Researcher: The target is a BON domain-containing protein from Planctomycetales.

Target sequence: MPSSATLDQVQAHFRRSSYPQMAAYVADVDNGVVTLAGEAPTYYAKQVVQTIAARCPGVAHVANAVEVRSWR

Starting nanobody, numbered sequentially: QVQLQESGGGLVQAGGSLRLSCAASGIEGEVVYYAWYRQTPGKQRERIAIIARSGFTQYVDSVKGRFTISRDDAKNTMYLQMNSLIPEDTAVYYCNLGEWSDRSGDDFWGRGTQVTVSS

The predicted pose of the binder on its target:
């Protein structure tokens, strides 16, 4: 059976992506469920971080709690 | 479908404390995170605290050291302990919950509870 992703694996996945700095949004990984948190400048950035996390092997779900700043 | 009910708001003197509760019902999956938001008239709603499944917490600077978020998964309830309250903490406080299940991965909101801090 494929293993659930760990925090380190999700962060490494981001570091190999086009947006390695977005690893900082990964707040928690528990049993393959990723929680994203922090602040992003745009809704586009919020969606990009979710897309990258969702493609990491062993991730079952992404809970995107990233806050978009008051304007873009 | 998830429903959230905040309680514990009210009027308190500056320097005082309040404990907010958020009771969740209708959970079919797992609660991934709870968060507290607050909003004052004329301002955007801001997230002030979040707690994830592992117990990871994050706070905005304006409440760090004064507010503590916690969760009791056995009761499907989240709490916000608010100490050393100041008039600037006056706001409507909203409970927010992220749930994961095979039918929905969205988040849910409570109706809000008013906290008023008098000088």
């Amino acid at each position: 059976m494929p293993s659930s992703a760990t925090l380190d694996q999700v962060q490494a996945h981001f570091r190999r992506s086009s947006y390695p700095q977005m690893a900082a949004y990964v707040a928690d990984v528990d049993n393959g469920v990723v929680t994203l948190a922090g602040e992003a400048p745009t809704y586009y950035a919020k969606q990009v971080v979710q897309t990258i996390a969702a493609r990491c092997p062993g991730v079952a779900h992404v809970a995107n709690a990233v806050e978009v700043r008051s304007w873009r | 479908q998830v429903q959230l009910q905040e309680s514990g708001g009210g009027l308190v003197q500056a320097g005082g404390s309040l404990r907010l509760s958020c009771a969740a019902s209708g959970i079919e999956g797992e609660v991934v995170y709870y968060a507290w938001y607050r909003q004052t008239p004329g301002k955007q709603r801001e997230r002030i605290a979040i707690i994830a499944r592992s117990g990871f917490t994050q706070y905005v600077d304006s409440v760090k050291g004064r507010f503590t978020i916690s969760r009791d998964d056995a009761k499907n309830t989240m709490y916000l302990q608010m100490n050393s309250l100041i008039p600037e903490d006056t706001a409507v406080y909203y409970c927010n919950l992220g749930e994961w299940s095979d039918r929905s991965g969205d988040d849910f909101w409570g109706r809000g509870t008013q906290v008023t801090v008098s000088s």

Modeller: All structures and effects here come from computation, not from experimental measurement.

Researcher: What does W100R do in the binder's CDR3?

Modeller: It is predicted to improve binding and becomes the baseline. The tryptophan lies against target V33, A60 and H61, and arginine keeps V33 and H61. Elsewhere, binder A52 reaches target T35, while binder R53 loses a hydrogen bond to the backbone of target D30. These contacts don't clearly explain the gain.

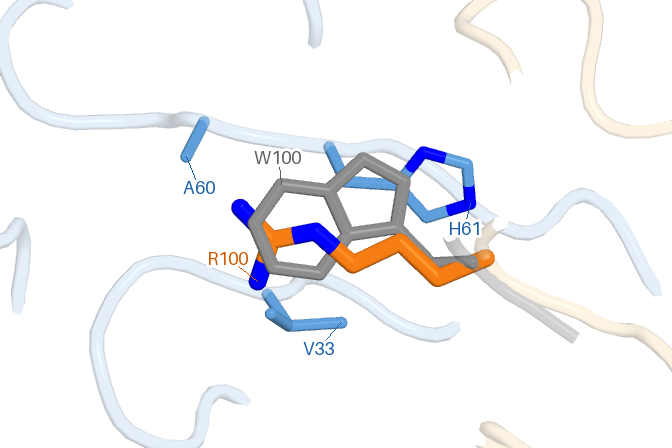
W100R beside target V33, A60 and H61, with the old side chain gray, the new one orange and target residues blue. These views use one predicted model apiece and draw its polar contacts as dashes; the text follows the consensus of the predictions, so the two can differ.

Researcher: How does Y33I+R53Q+G105Y compare?

Modeller: It ranks far worse, with no reliable placement on the target. In the baseline, CDR1's Y33 covers target T35, A63 and A65, CDR2's R53 forms a salt bridge with target D30, and CDR3's G105 has no steady partner. Losing the ring or the charge could each matter.

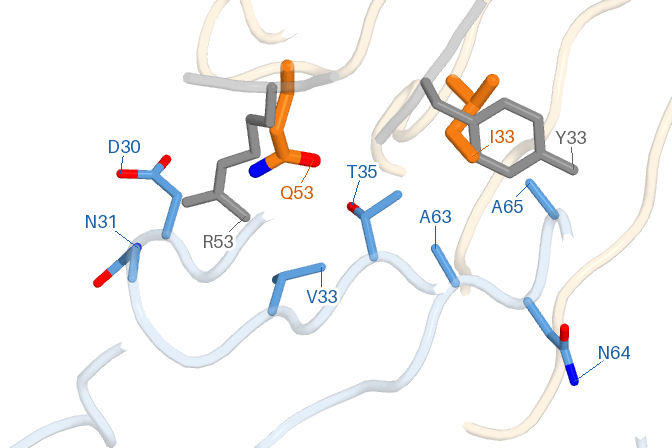
Y33I and R53Q near target D30, V33, T35, A63 and A65.

Researcher: And Y33F+A52Y?

Modeller: That candidate is a far poorer predicted binder, and its position is uncertain. It removes the hydroxyl at binder position 33 and puts a large ring where A52 meets target D28 and T35. Their effects can't be separated.

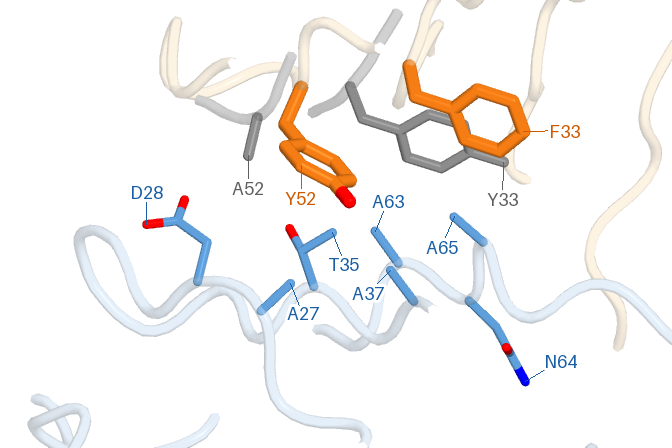
Y33F and A52Y near target D28, T35, A63 and A65.

Researcher: What about V32L+A52F+F56R?

Modeller: It ranks better, so all three substitutions carry forward. In CDR2, F52 extends alanine's contacts to target A27 and A37, plausibly burying their small nonpolar side chains. Where F56 only rested against target A27 and D28, R56 hydrogen-bonds to the A27 backbone and forms a salt bridge with D28. In CDR1, L32 trades target V33 for H61 and keeps A63, while Y33 loses target T35 and A63. The credit belongs to the combination.

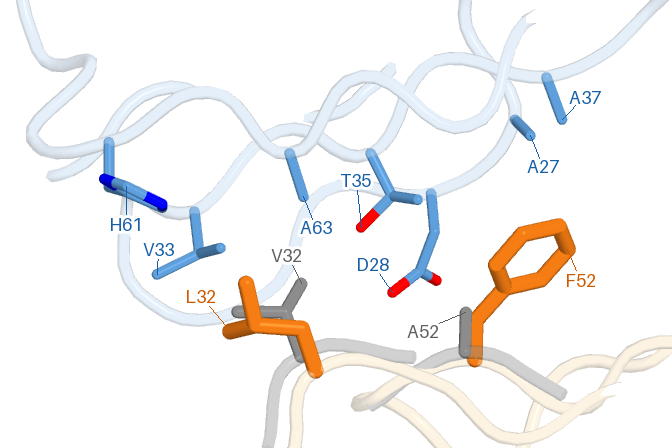
A52F and V32L with target A27, D28, T35, A37, H61 and A63.

Researcher: What follows from Y33V+F52W?

Modeller: Predicted binding is greatly impaired, and no dependable arrangement emerges. Valine may be too short to replace binder Y33 against target A65, or tryptophan may fit F52's patch poorly.

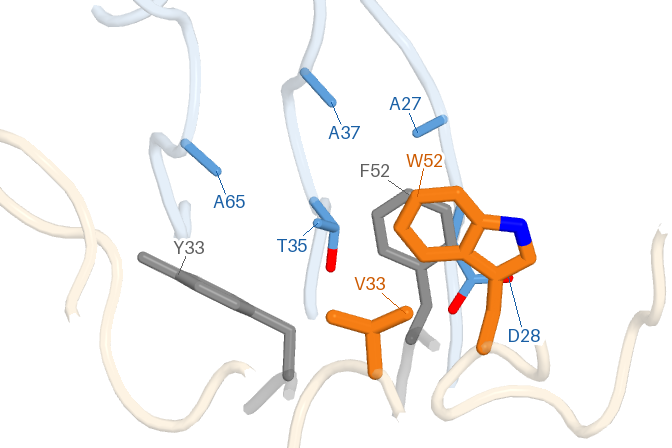
F52W and Y33V near target A27, D28, T35, A37 and A65.

Researcher: How does Y33H+R53K+S54N fare?

Modeller: Far worse in the ranking, with the docking unresolved. It alters the binder's ring on target A65, its salt bridge to target D30, and the serine that hydrogen-bonds to target D28. Lysine preserves the positive charge, but that isn't enough in this combination.

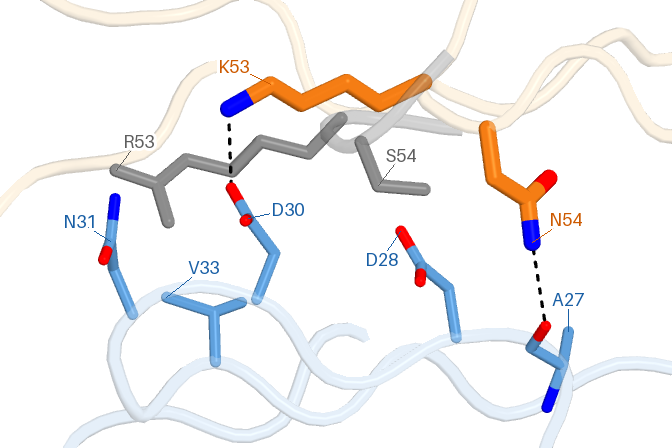
R53K and S54N near target D28, D30 and V33.

Researcher: What happens with F52L+S54K?

Modeller: It ranks worse, and the binder shifts. Of phenylalanine's patch, L52 retains only target A27, while K54 replaces serine's hydrogen bonds to target D28 with a salt bridge. Binder R47 gains hydrogen bonds, but L32, R53 and R100 lose contacts, and binder E30 approaches the like-charged target D30. The new salt bridge apparently can't offset all that.

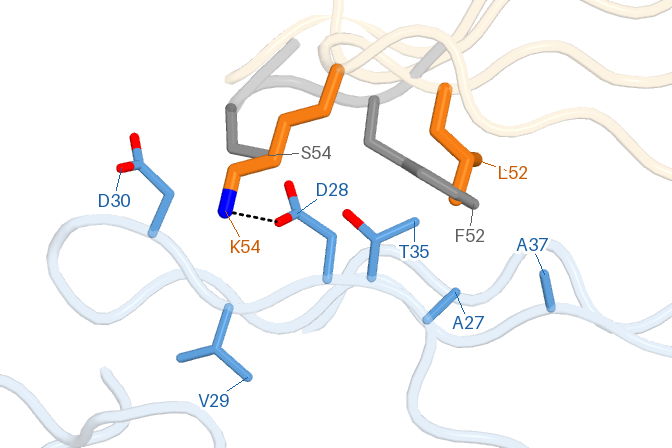
F52L and S54K with target A27, D28, D30, T35 and A37.

Researcher: And F52L+R53Y+S54N?

Modeller: This is a much poorer predicted binder, without a trustworthy model of the complex. It changes the ring, the charge and the hydroxyl with which CDR2 holds the target around D28 and D30, so no single cause stands out.

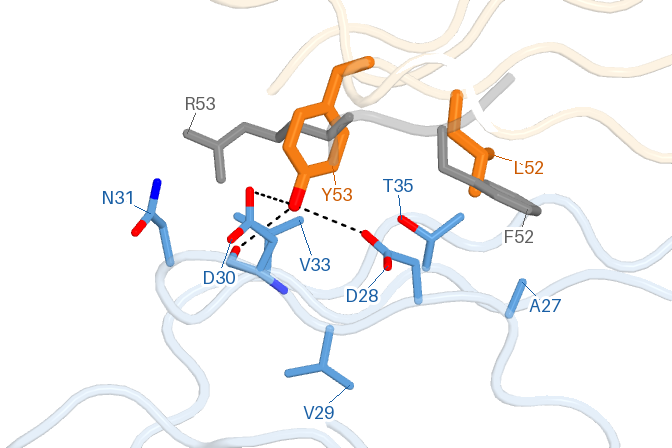
R53Y and F52L near target A27, D28, D30, V33 and T35.

Researcher: What does Y34R+G98A+D106E do?

Modeller: It is predicted to improve binding and becomes the baseline. Binder position 34 in CDR1 and positions 98 and 106 in CDR3 have no steady target contact before or after. The backbone of binder R53 does gain a hydrogen bond to target D28. An indirect effect on loop shape is possible, but the contacts don't establish it.

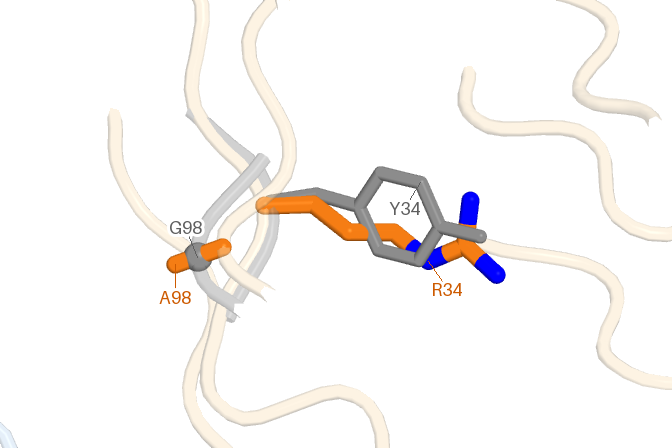
Y34R and G98A, with no target residue close enough to be drawn.

Researcher: Where does L32S+Y33K+R100Y land?

Modeller: It ranks far worse. Binder S32 only grazes target T35 and A63, where leucine rested against H61 and A63. K33 still meets target A65, and Y100 adds target V33 and A63 to H61. However, framework Y37 and R47 lose their packing against target E67, and R47 loses its hydrogen bond to the target A65 backbone. That loosened framework may outweigh the added contacts.

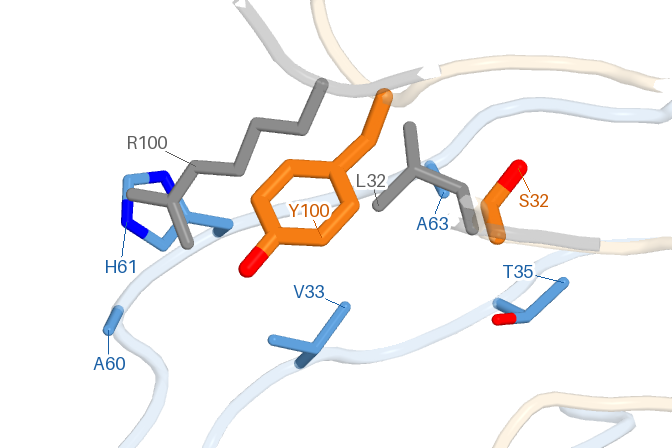
R100Y and L32S with target V33, T35, H61 and A63.

Researcher: How about F52H+R56I?

Modeller: The pair is predicted to impair binding severely. Binder H52, smaller and more polar than phenylalanine, loses target A37. I56 merely brushes target A27 and D28 and cannot form arginine's salt bridge. Both losses probably contribute.

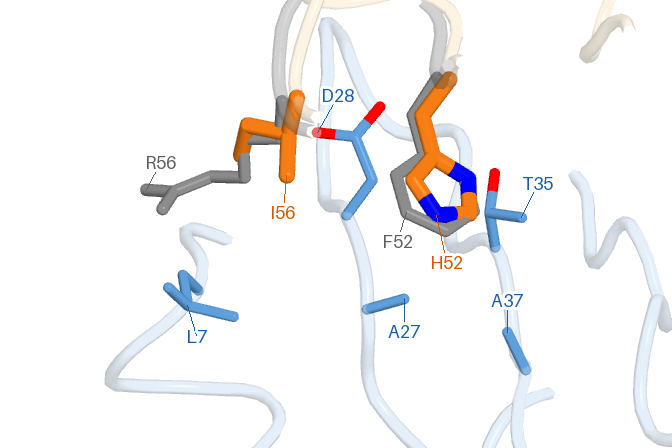
F52H and R56I with target A27, D28, T35 and A37.

Researcher: What does L32Y do alone?

Modeller: It makes a poorer predicted binder. Tyrosine keeps target A63 but exchanges H61 for V33, and binder R100 gains a hydrogen bond to target H61. The contacts offer no clear reason for the decline.

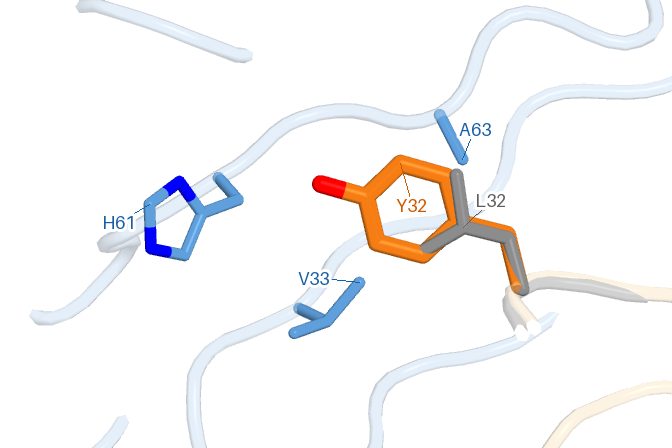
L32Y beside target V33, H61 and A63.

Researcher: And R53W alone?

Modeller: It ranks far worse. Tryptophan still lies against target D30 and V33, but the D30 salt bridge disappears. So do the hydrogen bonds from the backbone of binder residues 53 and 54 to target D28, along with F52's contact with target A37. Arginine seems to provide both a charge match and support for the surrounding loop.

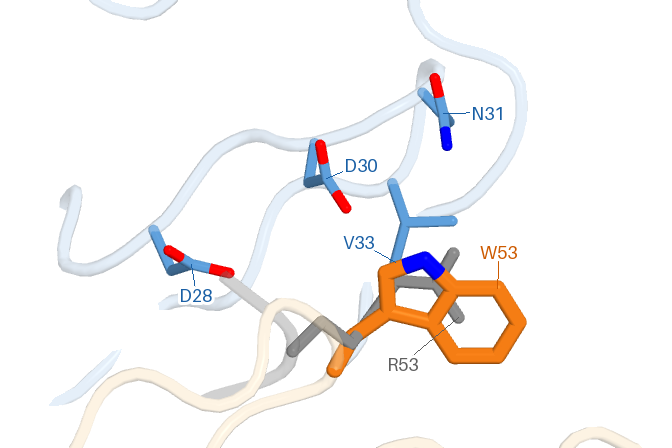
R53W beside target D28, D30 and V33.

Researcher: What comes of L32Y+I50F+S54N?

Modeller: A far poorer predicted binder. Its Y32 adds target V33, and CDR2's F50 settles against target T35 and A65, where isoleucine only skimmed A65. But N54 lies against target D30 without serine's hydrogen bonds to D28. Binder R53 also loses its D28 bond, despite gaining one to D30, and binder F52 and R47 lose packing. The drop exceeds that of L32Y alone, which suggests the CDR2 substitutions add a cost.

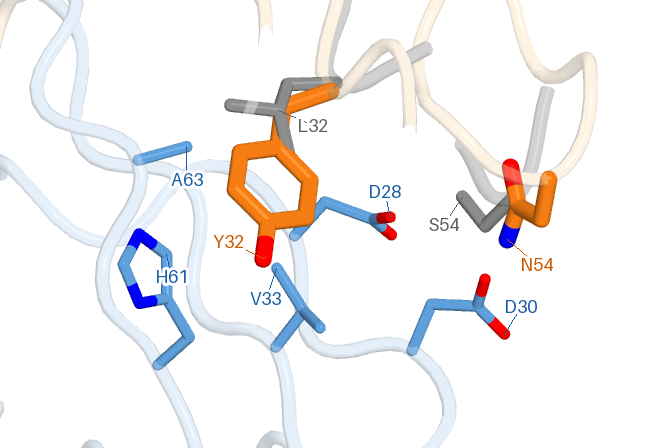
L32Y and S54N with target D28, D30, V33, H61 and A63.

Researcher: How does Y33W+G105D compare?

Modeller: It ranks better and becomes the baseline. Binder Y33 reaches only target A65, whereas W33 spans A63, N64 and A65, a stretch whose small alanines plausibly leave room for a broad ring. D105 touches and hydrogen-bonds to target H61, where glycine had no steady contact, while binder L32 lets go of H61. Either substitution, or both, could account for the gain.

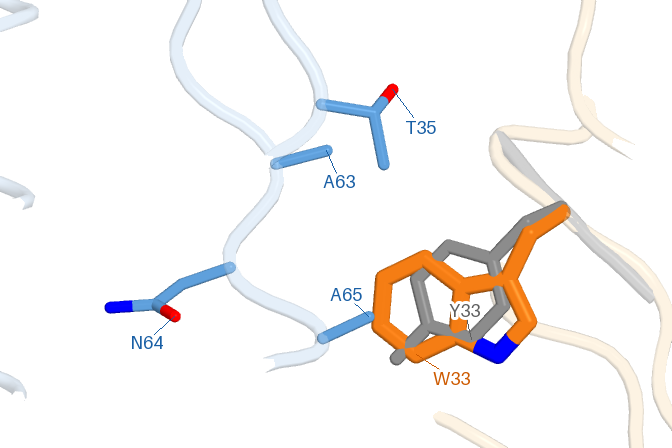
Y33W beside target T35, A63, N64 and A65.

Researcher: What about L32I+D105Y?

Modeller: Binding is predicted to be strongly impaired. Binder I32 keeps leucine's contact with target A63. Y105 abandons target H61 for A63, N64 and A65, and binder W33 loses A63 and N64 while gaining target T35. The two rings appear to compete for one surface. Binder S104 makes new hydrogen bonds, but R53 loses its bond to target D28.

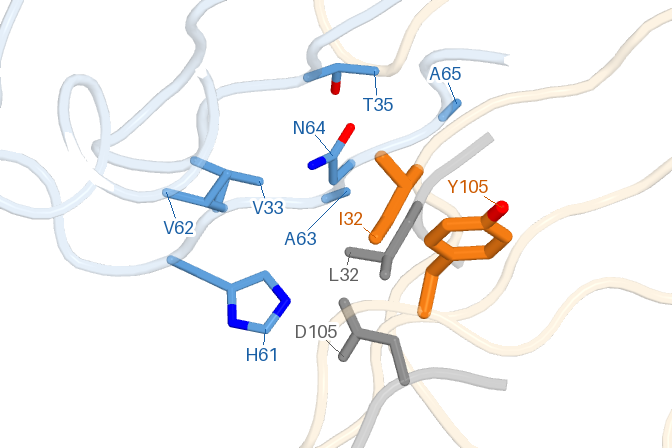
D105Y and L32I with target T35, H61, A63, N64 and A65.

Researcher: What if R100W restores the original residue?

Modeller: It ranks about the same, so the baseline keeps arginine. Either side chain rests against target H61. Arginine's earlier advantage seems to depend on the surrounding design.

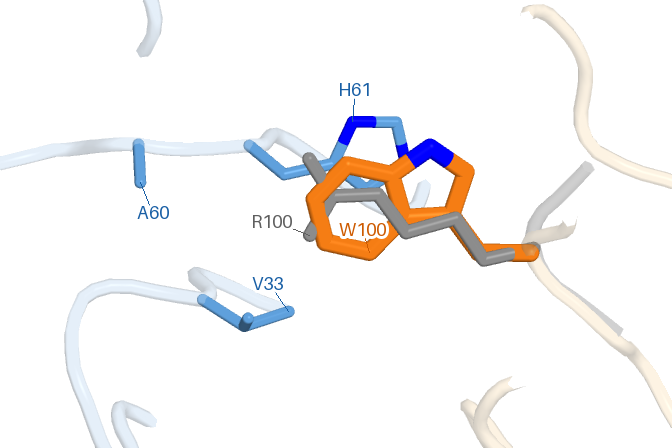
R100W near target V33, A60 and H61.

Researcher: And E30S+W33F+F52Y?

Modeller: That candidate ranks worse. Binder position 30 stays off the target, and Y52 keeps phenylalanine's contacts. F33 retains only target A65, giving up A63 and N64. Binder R53 loses its hydrogen bond to target D28, while framework Q44 gains one to target S70. The smaller ring at 33 is a plausible cause, though it isn't isolated.

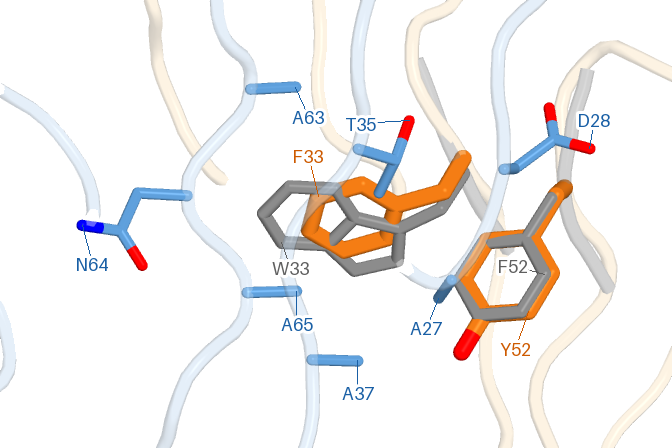
F52Y and W33F with target A27, D28, T35, A37, A63, N64 and A65.

Researcher: What does D105F do?

Modeller: It is predicted to impair binding sharply. Phenylalanine loses aspartate's hydrogen bond and packing with target H61 and only grazes target N64, which binder W33 no longer reaches. New interactions, including a salt bridge from binder R47 to target E67, don't compensate. As with tyrosine here, a bulky ring seems to forfeit H61 and disturb W33.

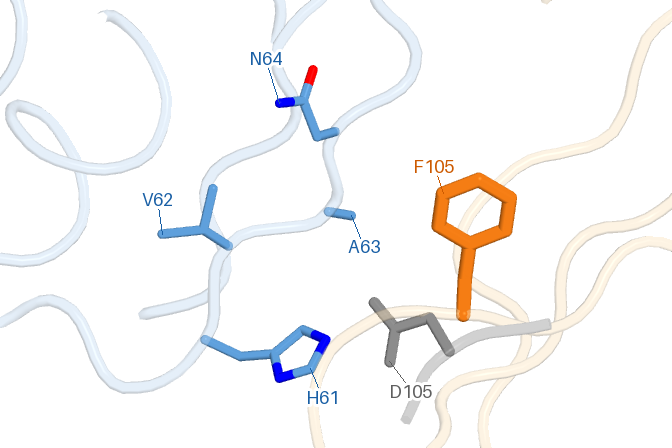
D105F near target H61, V62, A63 and N64.

Researcher: Which design is best overall?

Modeller: The baseline carrying V32L+Y33W+Y34R+A52F+F56R+G98A+W100R+G105D+D106E. It ranks far better than the start, and its predicted interface is confident.

Final sequence: QVQLQESGGGLVQAGGSLRLSCAASGIEGEVLWRAWYRQTPGKQRERIAIIFRSGRTQYVDSVKGRFTISRDDAKNTMYLQMNSLIPEDTAVYYCNLAERSDRSDEDFWGRGTQVTVSS

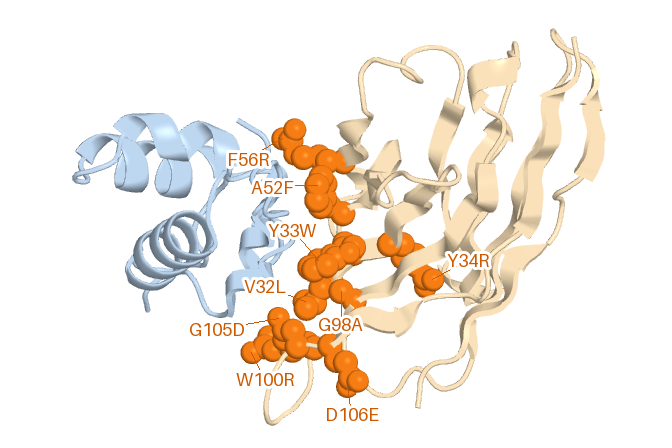
The whole final complex, with the target pale blue, the binder pale orange and side chains that differ from the start as orange spheres.

Researcher: What does this target want from a binder?

Modeller: The predictions favor a CDR2 matched to the target's acidic D28 and D30. Binder R53 pairs with D30, R56 pairs with D28, and the small S54 hydrogen-bonds to D28. Beside them, F52 covers target A27, D28, T35 and A37.

In CDR1, they favor leucine at 32 against target A63 and a broad tryptophan at 33 across A63 to A65. In CDR3, they favor aspartate at 105, hydrogen-bonded to target H61, while position 100 accepts arginine or tryptophan. The framework completes the interface, with Y37 and R47 holding target E67, R47 also bonding to A65, and Q44 and R45 bonding to target R69.

The clearest things to avoid, from single substitutions, are tryptophan at binder position 53, phenylalanine at 105 and, less severely, tyrosine at 32. Shrinking the ring at 33 or replacing F52 or S54 also fares poorly, though only in combinations. Added contacts tend not to help predicted binding when they come at the expense of the hydrogen bonds and salt bridges at target D28, D30 and H61.